The target is the UPF0310 protein PGRAT_31860.

Target sequence: MSEHSRFWIGVVSASHVKRGMLGGFAQLNHGKAAPLRRMSRGDWLIYYSPRTDLAKGTPLQAFTAIGQVADSRVYTYQMSESFVPFRRNISYIPCREVKIANLLDQLSFTRGNPNWGYSFRYGHFEIGREDFLTIAGSMLGAISR

Starting minibinder sequence: SEAKIFRVGFKLWKNNPAMDAETVGVFLKNVGGISDRKIKKFQDFLREMQKKPGISDEELEKAFEKKKKEVLKDN

Structure prediction before any mutation:
Amino acid sequence: MSEHSRFWIGVVSASHVKRGMLGGFAQLNHGKAAPLRRMSRGDWLIYYSPRTDLAKGTPLQAFTAIGQVADSRVYTYQMSESFVPFRRNISYIPCREVKIANLLDQLSFTRGNPNWGYSFRYGHFEIGREDFLTIAGSMLGAISR
Amino acid sequence: SEAKIFRVGFKLWKNNPAMDAETVGVFLKNVGGISDRKIKKFQDFLREMQKKPGISDEELEKAFEKKKKEVLKDN
Repeated sequence: MSEHSRFWIGVVSASHVKRGMLGGFAQLNHGKAAPLRRMSRGDWLIYYSPRTDLAKGTPLQAFTAIGQVADSRVYTYQMSESFVPFRRNISYIPCREVKIANLLDQLSFTRGNPNWGYSFRYGHFEIGREDFLTIAGSMLGAISR
Repeated sequence: SEAKIFRVGFKLWKNNPAMDAETVGVFLKNVGGISDRKIKKFQDFLREMQKKPGISDEELEKAFEKKKKEVLKDN
């Protein structure tokens, strides 16, 4: 088994992040299996929330949750008769929300990029260890001196 | 970048009661690639700080910075 963790961003509205945190799961790209299957147990997932909610939300543009992929299972969950999304269990860690504006000049994929929002178009993508550490360092407590 | 790895590991420990020194050690190894010797030194530090629940955030931060510099010298 690989001992090297990979690091991921998931793009999900803040309201859906809260549901996942309460239930201990990730549900990505409107319930698709593929983004969940790309991750391995022990990988780190950070949520970016462009809005507070999908249709009726307001702009947020913040990192809103962080956790580790808890196991290898990608499973279906029946939310309604017509909606059976895929989920994967996540061990979420207490954190604060961090506006991406505070980090734009520090992340490799946003630094010097006036079109940085385009990076979030796919809804789920891998990031490097240094970017993960920068985002996690901001989310996990008081600003370091 | 070892300094950043230790900083994130410290924040995991400080902000999450479920993250004990052993669990932080796993983070330092798997994410940070930190040597077992450096990990043990930092775990001992975390266990010592756990015994001081009345320590102020300012004093804890000072202690962390001192320990981090000490451990980083052991390249």

All structures and effects on binding described here are computed predictions, not measurements.

## Round 1: N16V and G32W

The variant carrying N16V and G32W has far lower predicted affinity than the starting design, which remains the running best. Originally, the binder's loop residue N16 rests against target I93 and P94, while G32 in helix 2 grazes target R129. The variant cannot be placed reliably on the target. A branched valine may strain the loop, or tryptophan may be too bulky for a glycine site, but the two effects cannot be separated.

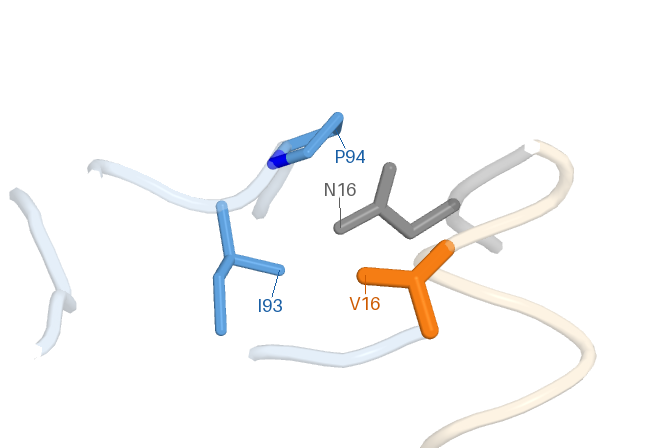
N16V beside target I93 and P94, overlaid on the earlier pose, with the old side chain gray, the new one orange and target residues blue. Here and below, any dashes link polar atoms that lie close in one sampled model; some don't hold up in repeat predictions, and the text doesn't count them.

## Round 2: K62M

The replacement K62M leaves the binder's modelled hold neither appreciably tighter nor looser. Position 62 lies in helix 4, where neither lysine nor methionine keeps a steady contact with the target, which probably explains why losing the charge matters so little. The running best keeps K62.

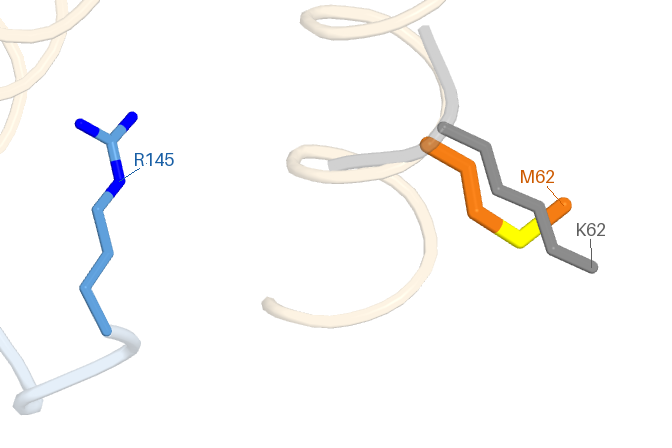
K62M, shown with target R145.

## Round 3: S1D

Upon S1D, the complex is predicted to form far less readily. Serine at the binder's N-terminus lightly touches target E130; with aspartate there, no dependable binding arrangement emerges. Repulsion between two carboxylates is a plausible cause, though there is no trustworthy new geometry to confirm it. S1 stays.

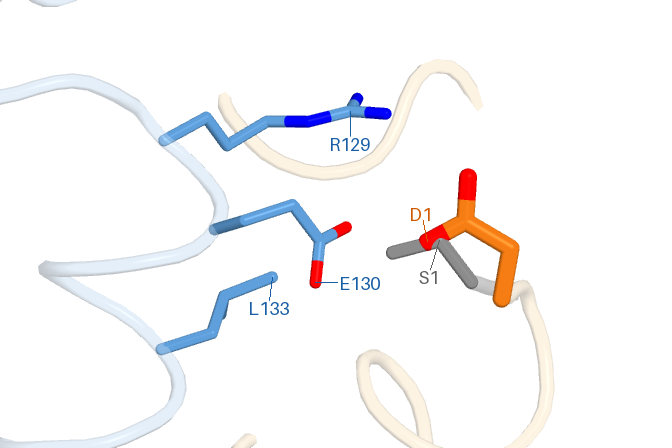
S1D, shown with target R129, E130 and L133.

## Round 4: N15Q and N30E

With N15Q and N30E, the computed association seems to deteriorate sharply. In the running best, N15 in helix 1 hydrogen-bonds to the backbone of target L140, and N30 in helix 2 brushes target E3, H4 and S5. The variant's position on the target is uncertain. A longer amide could misplace the hydrogen bond, and glutamate could repel target E3, but neither replacement can be blamed alone. Both are dropped.

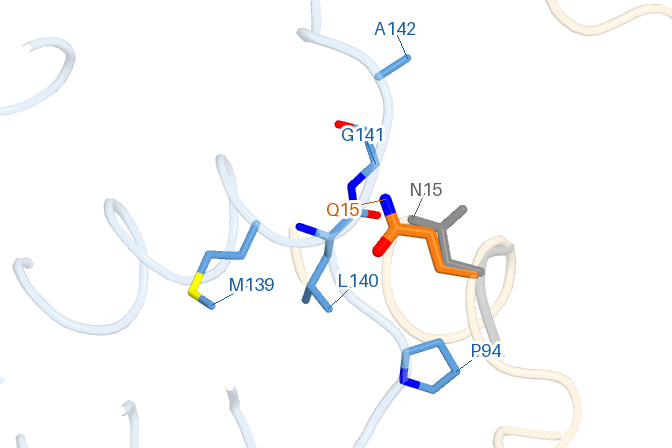
N15Q, overlaid on the earlier pose, with target P94, M139, L140 and G141.

## Round 5: N30H

Variant N30H shows far lower predicted affinity than the running best and is set aside. The asparagine makes only glancing contact with target E3, H4 and S5, yet histidine leaves the binder without a well-defined placement. Such faint contacts do not explain so large a loss, although the ring may fit poorly beside the target's N-terminal loop.

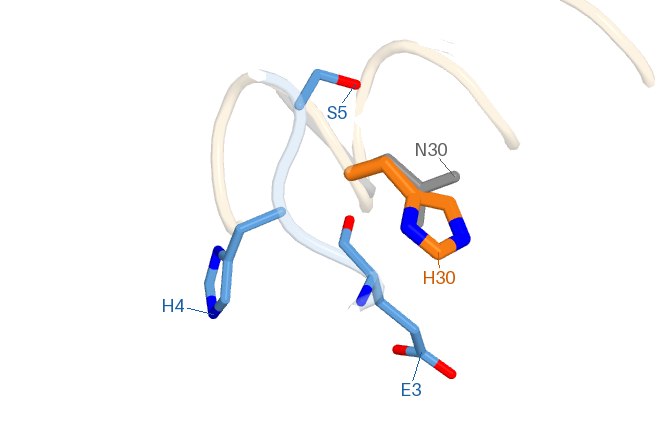
N30H, overlaid on the earlier pose, with target E3, H4 and S5.

## Round 6: K4V

The replacement K4V makes the expected hold on the target far looser. K4, in binder helix 1, forms a salt bridge with target E130, lies against L133 and hydrogen-bonds to T134. Lysine suits this site because it carries a charged tip on a long hydrocarbon stem. Valine offers neither the charge nor the reach, which may be why the variant has no reliable docking position. K4 is retained.

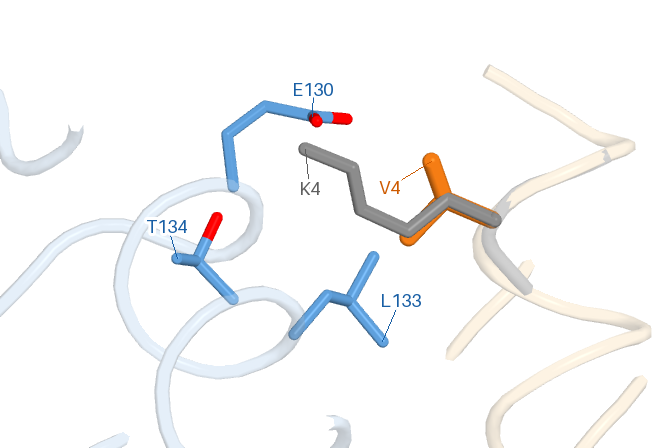
K4V, overlaid on the earlier pose, with target E130, L133 and T134.

## Round 7: N15F and N16G

Upon N15F and N16G, the modelled complex forms far less readily. The binder gives up both the amide that bonds to the backbone of target L140 and the side chain that meets target I93 and P94, and no credible arrangement takes their place. Phenylalanine's ring cannot supply that hydrogen bond, and glycine may loosen the loop, so either could contribute. The starting design is still the running best.

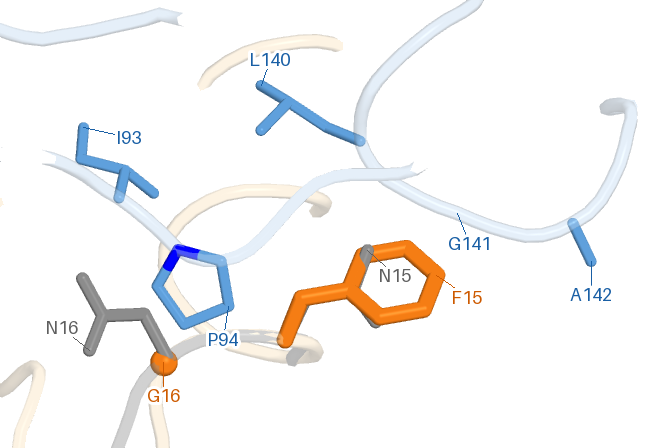
N15F and N16G, overlaid on the earlier pose, with target I93, P94, L140 and G141.

## Round 8: K11L

With K11L, the predicted association seems to improve. K11 in binder helix 1 hydrogen-bonds to the backbone of target G137 and leans on L140. Leucine loses that bond but lies against both L140 and G141. This patch, where a target helix ends, apparently rewards nonpolar cover more than a polar bond, perhaps because leucine is easier to strip of water than lysine. The variant becomes the running best.

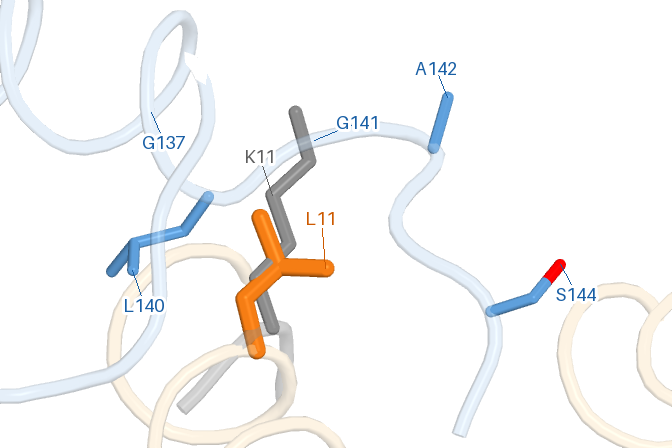
K11L, shown with target G137, L140 and G141.

## Round 9: N16M

Variant N16M has lower computed affinity than the new running best. In that design, binder N16 sits against target P94; methionine meets I93 instead. One contact is thus exchanged for another, and the longer, more flexible side chain may cost more to hold in place than its hydrophobic contact returns. The replacement is not kept.

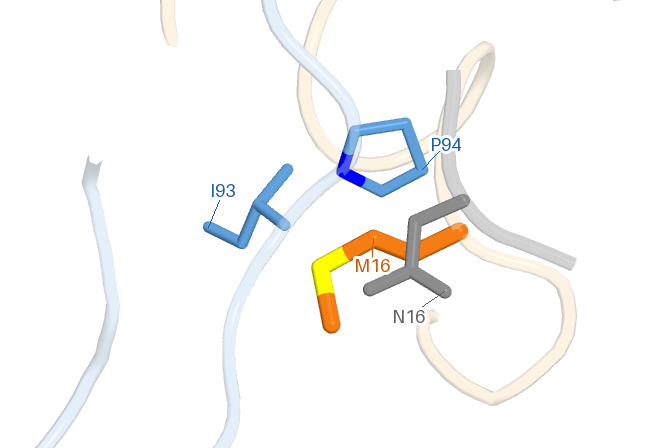
N16M, shown with target I93 and P94.

## Round 10: S1R

The replacement S1R loosens the binder's predicted hold. In the running best, the backbone of S1 hydrogen-bonds to target E130. Arginine only skims that glutamate despite its complementary charge, and binder I5 also loses contact with target L133. Since aspartate and arginine both fare poorly here, a small neutral residue may seat the start of helix 1 best. S1 again stays.

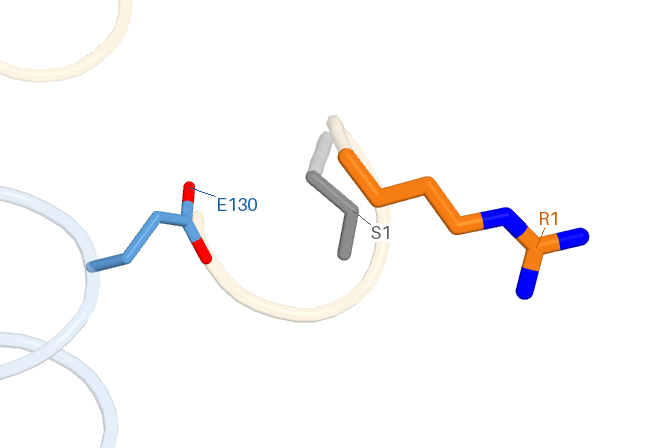
S1R, shown with target E130.

## Round 11: K4H and P17D

Upon K4H and P17D, the complex is expected to form far less readily. The new histidine hydrogen-bonds to target E130 and the backbone of L133 and touches L133 and T134, but lysine's salt bridge is gone. Binder loop position 17 has no lasting target contact before or after. A need for positive charge at position 4 would agree with K4V, although removing proline could also disturb the loop. Neither replacement is carried forward.

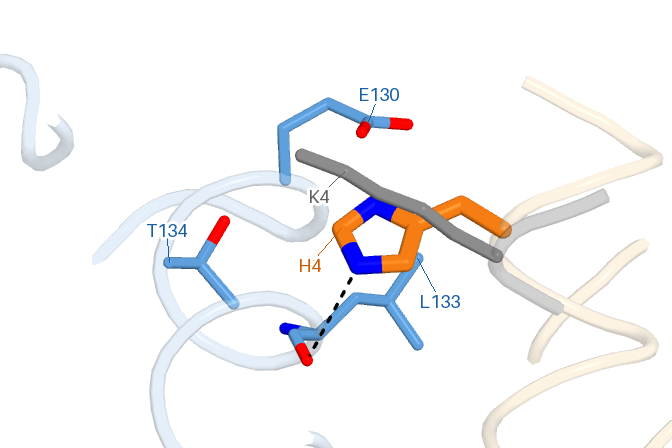
K4H, shown with target E130, L133 and T134.

## Round 12: I5T and N15R

With I5T and N15R, both in helix 1, the modelled association seems to improve, and the pair enters the running best. Threonine keeps only a trace of isoleucine's contact with target L133. Arginine preserves asparagine's hydrogen bond to the backbone of target L140, adds one to that of G141, and lies against C95 and L140 rather than I143.

Elsewhere, binder V8 gains contact with target A136, binder L11 with target G137, and binder F27 with target F132. Arginine's reach and multiple hydrogen-bond donors plausibly suit the exposed carbonyls at a helix end, but its contribution cannot be separated from threonine's.

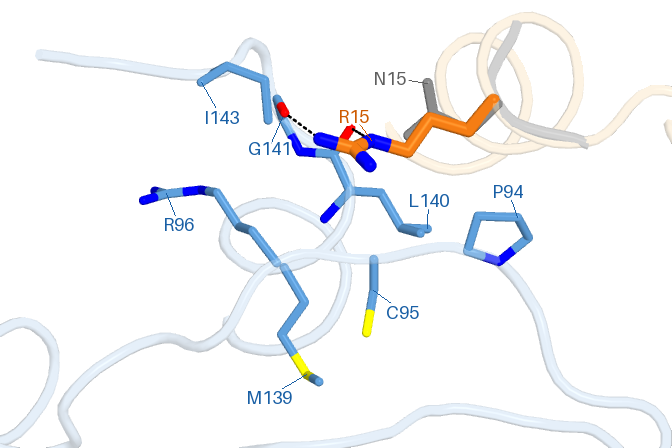
N15R, shown with target C95, L140, G141 and I143.

## Round 13: R7Y

Variant R7Y is similar to the running best in predicted affinity. R7 in binder helix 1 hydrogen-bonds to the backbone of target G137, whereas tyrosine makes only marginal contact with G137 and G141. The bond apparently adds little, perhaps because water can satisfy the same backbone group. The running best keeps R7.

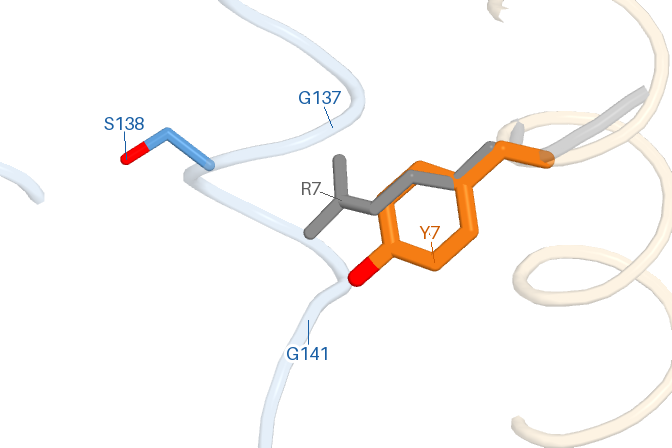
R7Y, shown with target G137, S138 and G141.

## Round 14: V31L and G32R

The replacements V31L and G32R in helix 2 make the computed hold far looser. Binder V31 nestles against target F7 and R129 and hydrogen-bonds to R129 through its backbone. Leucine keeps the bond and the F7 contact but loses the packing against R129. Where G32 only grazes R129, the new arginine bonds to it through the binder backbone, and also touches and hydrogen-bonds to target H4.

These contacts do not readily explain the loss. Crowding is possible, and would fit the earlier variant containing G32W, but neither position is tested alone. Both replacements are dropped.

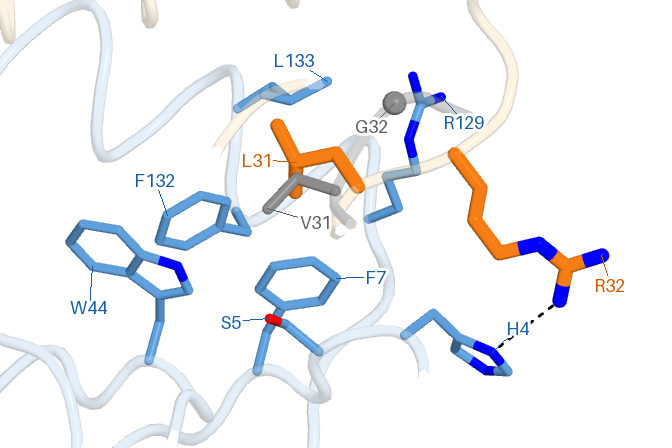
V31L and G32R, shown with target H4, F7, W44 and R129.

## Round 15: N16S

Upon N16S, the complex is predicted to form more readily, and the variant becomes the running best. The binder's asparagine at this stage touches target I93 and P94. Serine touches only I93, while binder R15 now reaches P94. A small polar residue may make room for the neighboring arginine, a reading consistent with the setback from the longer methionine. Valine and glycine are less informative, since each comes with a second replacement and without R15.

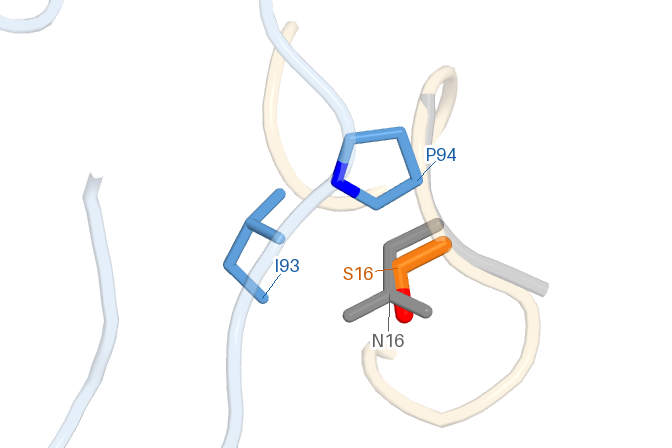
N16S, shown with target I93 and P94.

## Round 16: L12Y

With L12Y, the predicted association seems to deteriorate. L12 in binder helix 1 fits against a hydrophobic cluster of target W44, I93 and L140. Tyrosine keeps W44 and I93 but loses L140, and binder S16 also parts from I93. The larger, flat ring with its polar hydroxyl probably matches this surface less well than leucine does. L12 is retained.

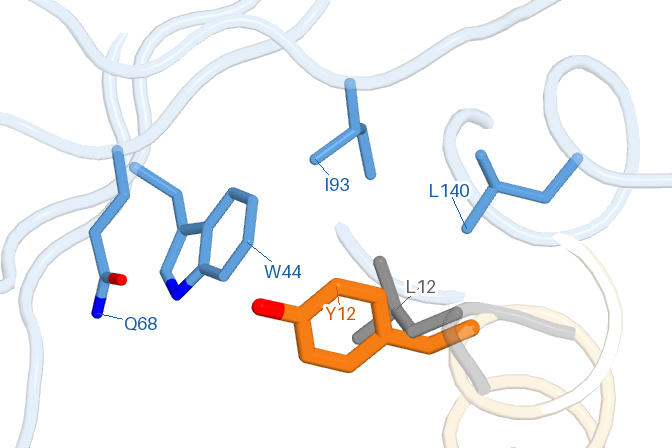
L12Y, shown with target W44, Q68, I93 and L140.

## The final design

The best design of the series is the variant from round 15, which carries I5T, K11L, N15R and N16S. It ranks far above the start in predicted binding, and its interface is modelled with confidence.

Final sequence: SEAKTFRVGFLLWKRSPAMDAETVGVFLKNVGGISDRKIKKFQDFLREMQKKPGISDEELEKAFEKKKKEVLKDN

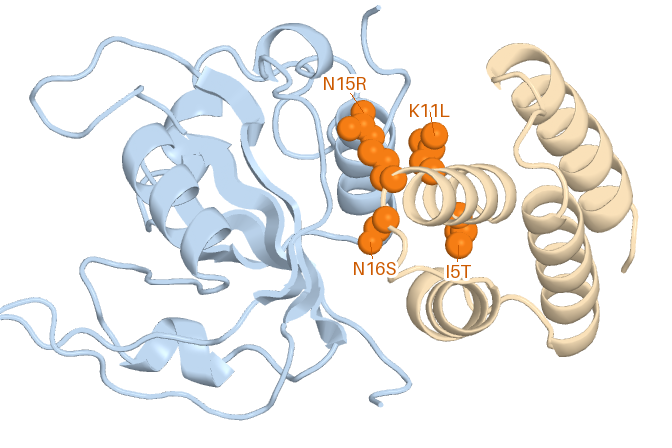
The whole final complex, with the target pale blue, the binder pale orange and side chains that differ from the start as orange spheres.

## What the target wants from a binder

The predictions favor a helix 1 with a nonpolar middle and a long, positively charged side chain at each end. Binder K4 pairs with target E130 and bonds to T134. Binder R15, whose benefit is seen only together with T5, bonds to the backbone of target L140 and G141. Between them, the aliphatic V8, L11 and L12 cover the target surface running from L133 and A136 to L140, W44 and I93. Leucine is preferred to lysine at position 11 and to tyrosine at position 12.

On either side of that helix, the predictions favor small neutral residues: binder S1 beside target E130, and binder S16 beside target I93. Helix 2 completes the modelled interface, with its aromatic F27 against target W44 and F132, its compact V31 against target F7 and R129, and its N30 bonded to the backbone of target S2.

The computed results argue against a charged side chain at binder position 1, loss of lysine at 4, methionine at 16 and histidine at 30. Added bulk at 31 and 32 also looks risky, though that evidence comes only from paired replacements. Positions 7 and 62 each tolerate the one replacement tried, with no clear predicted gain.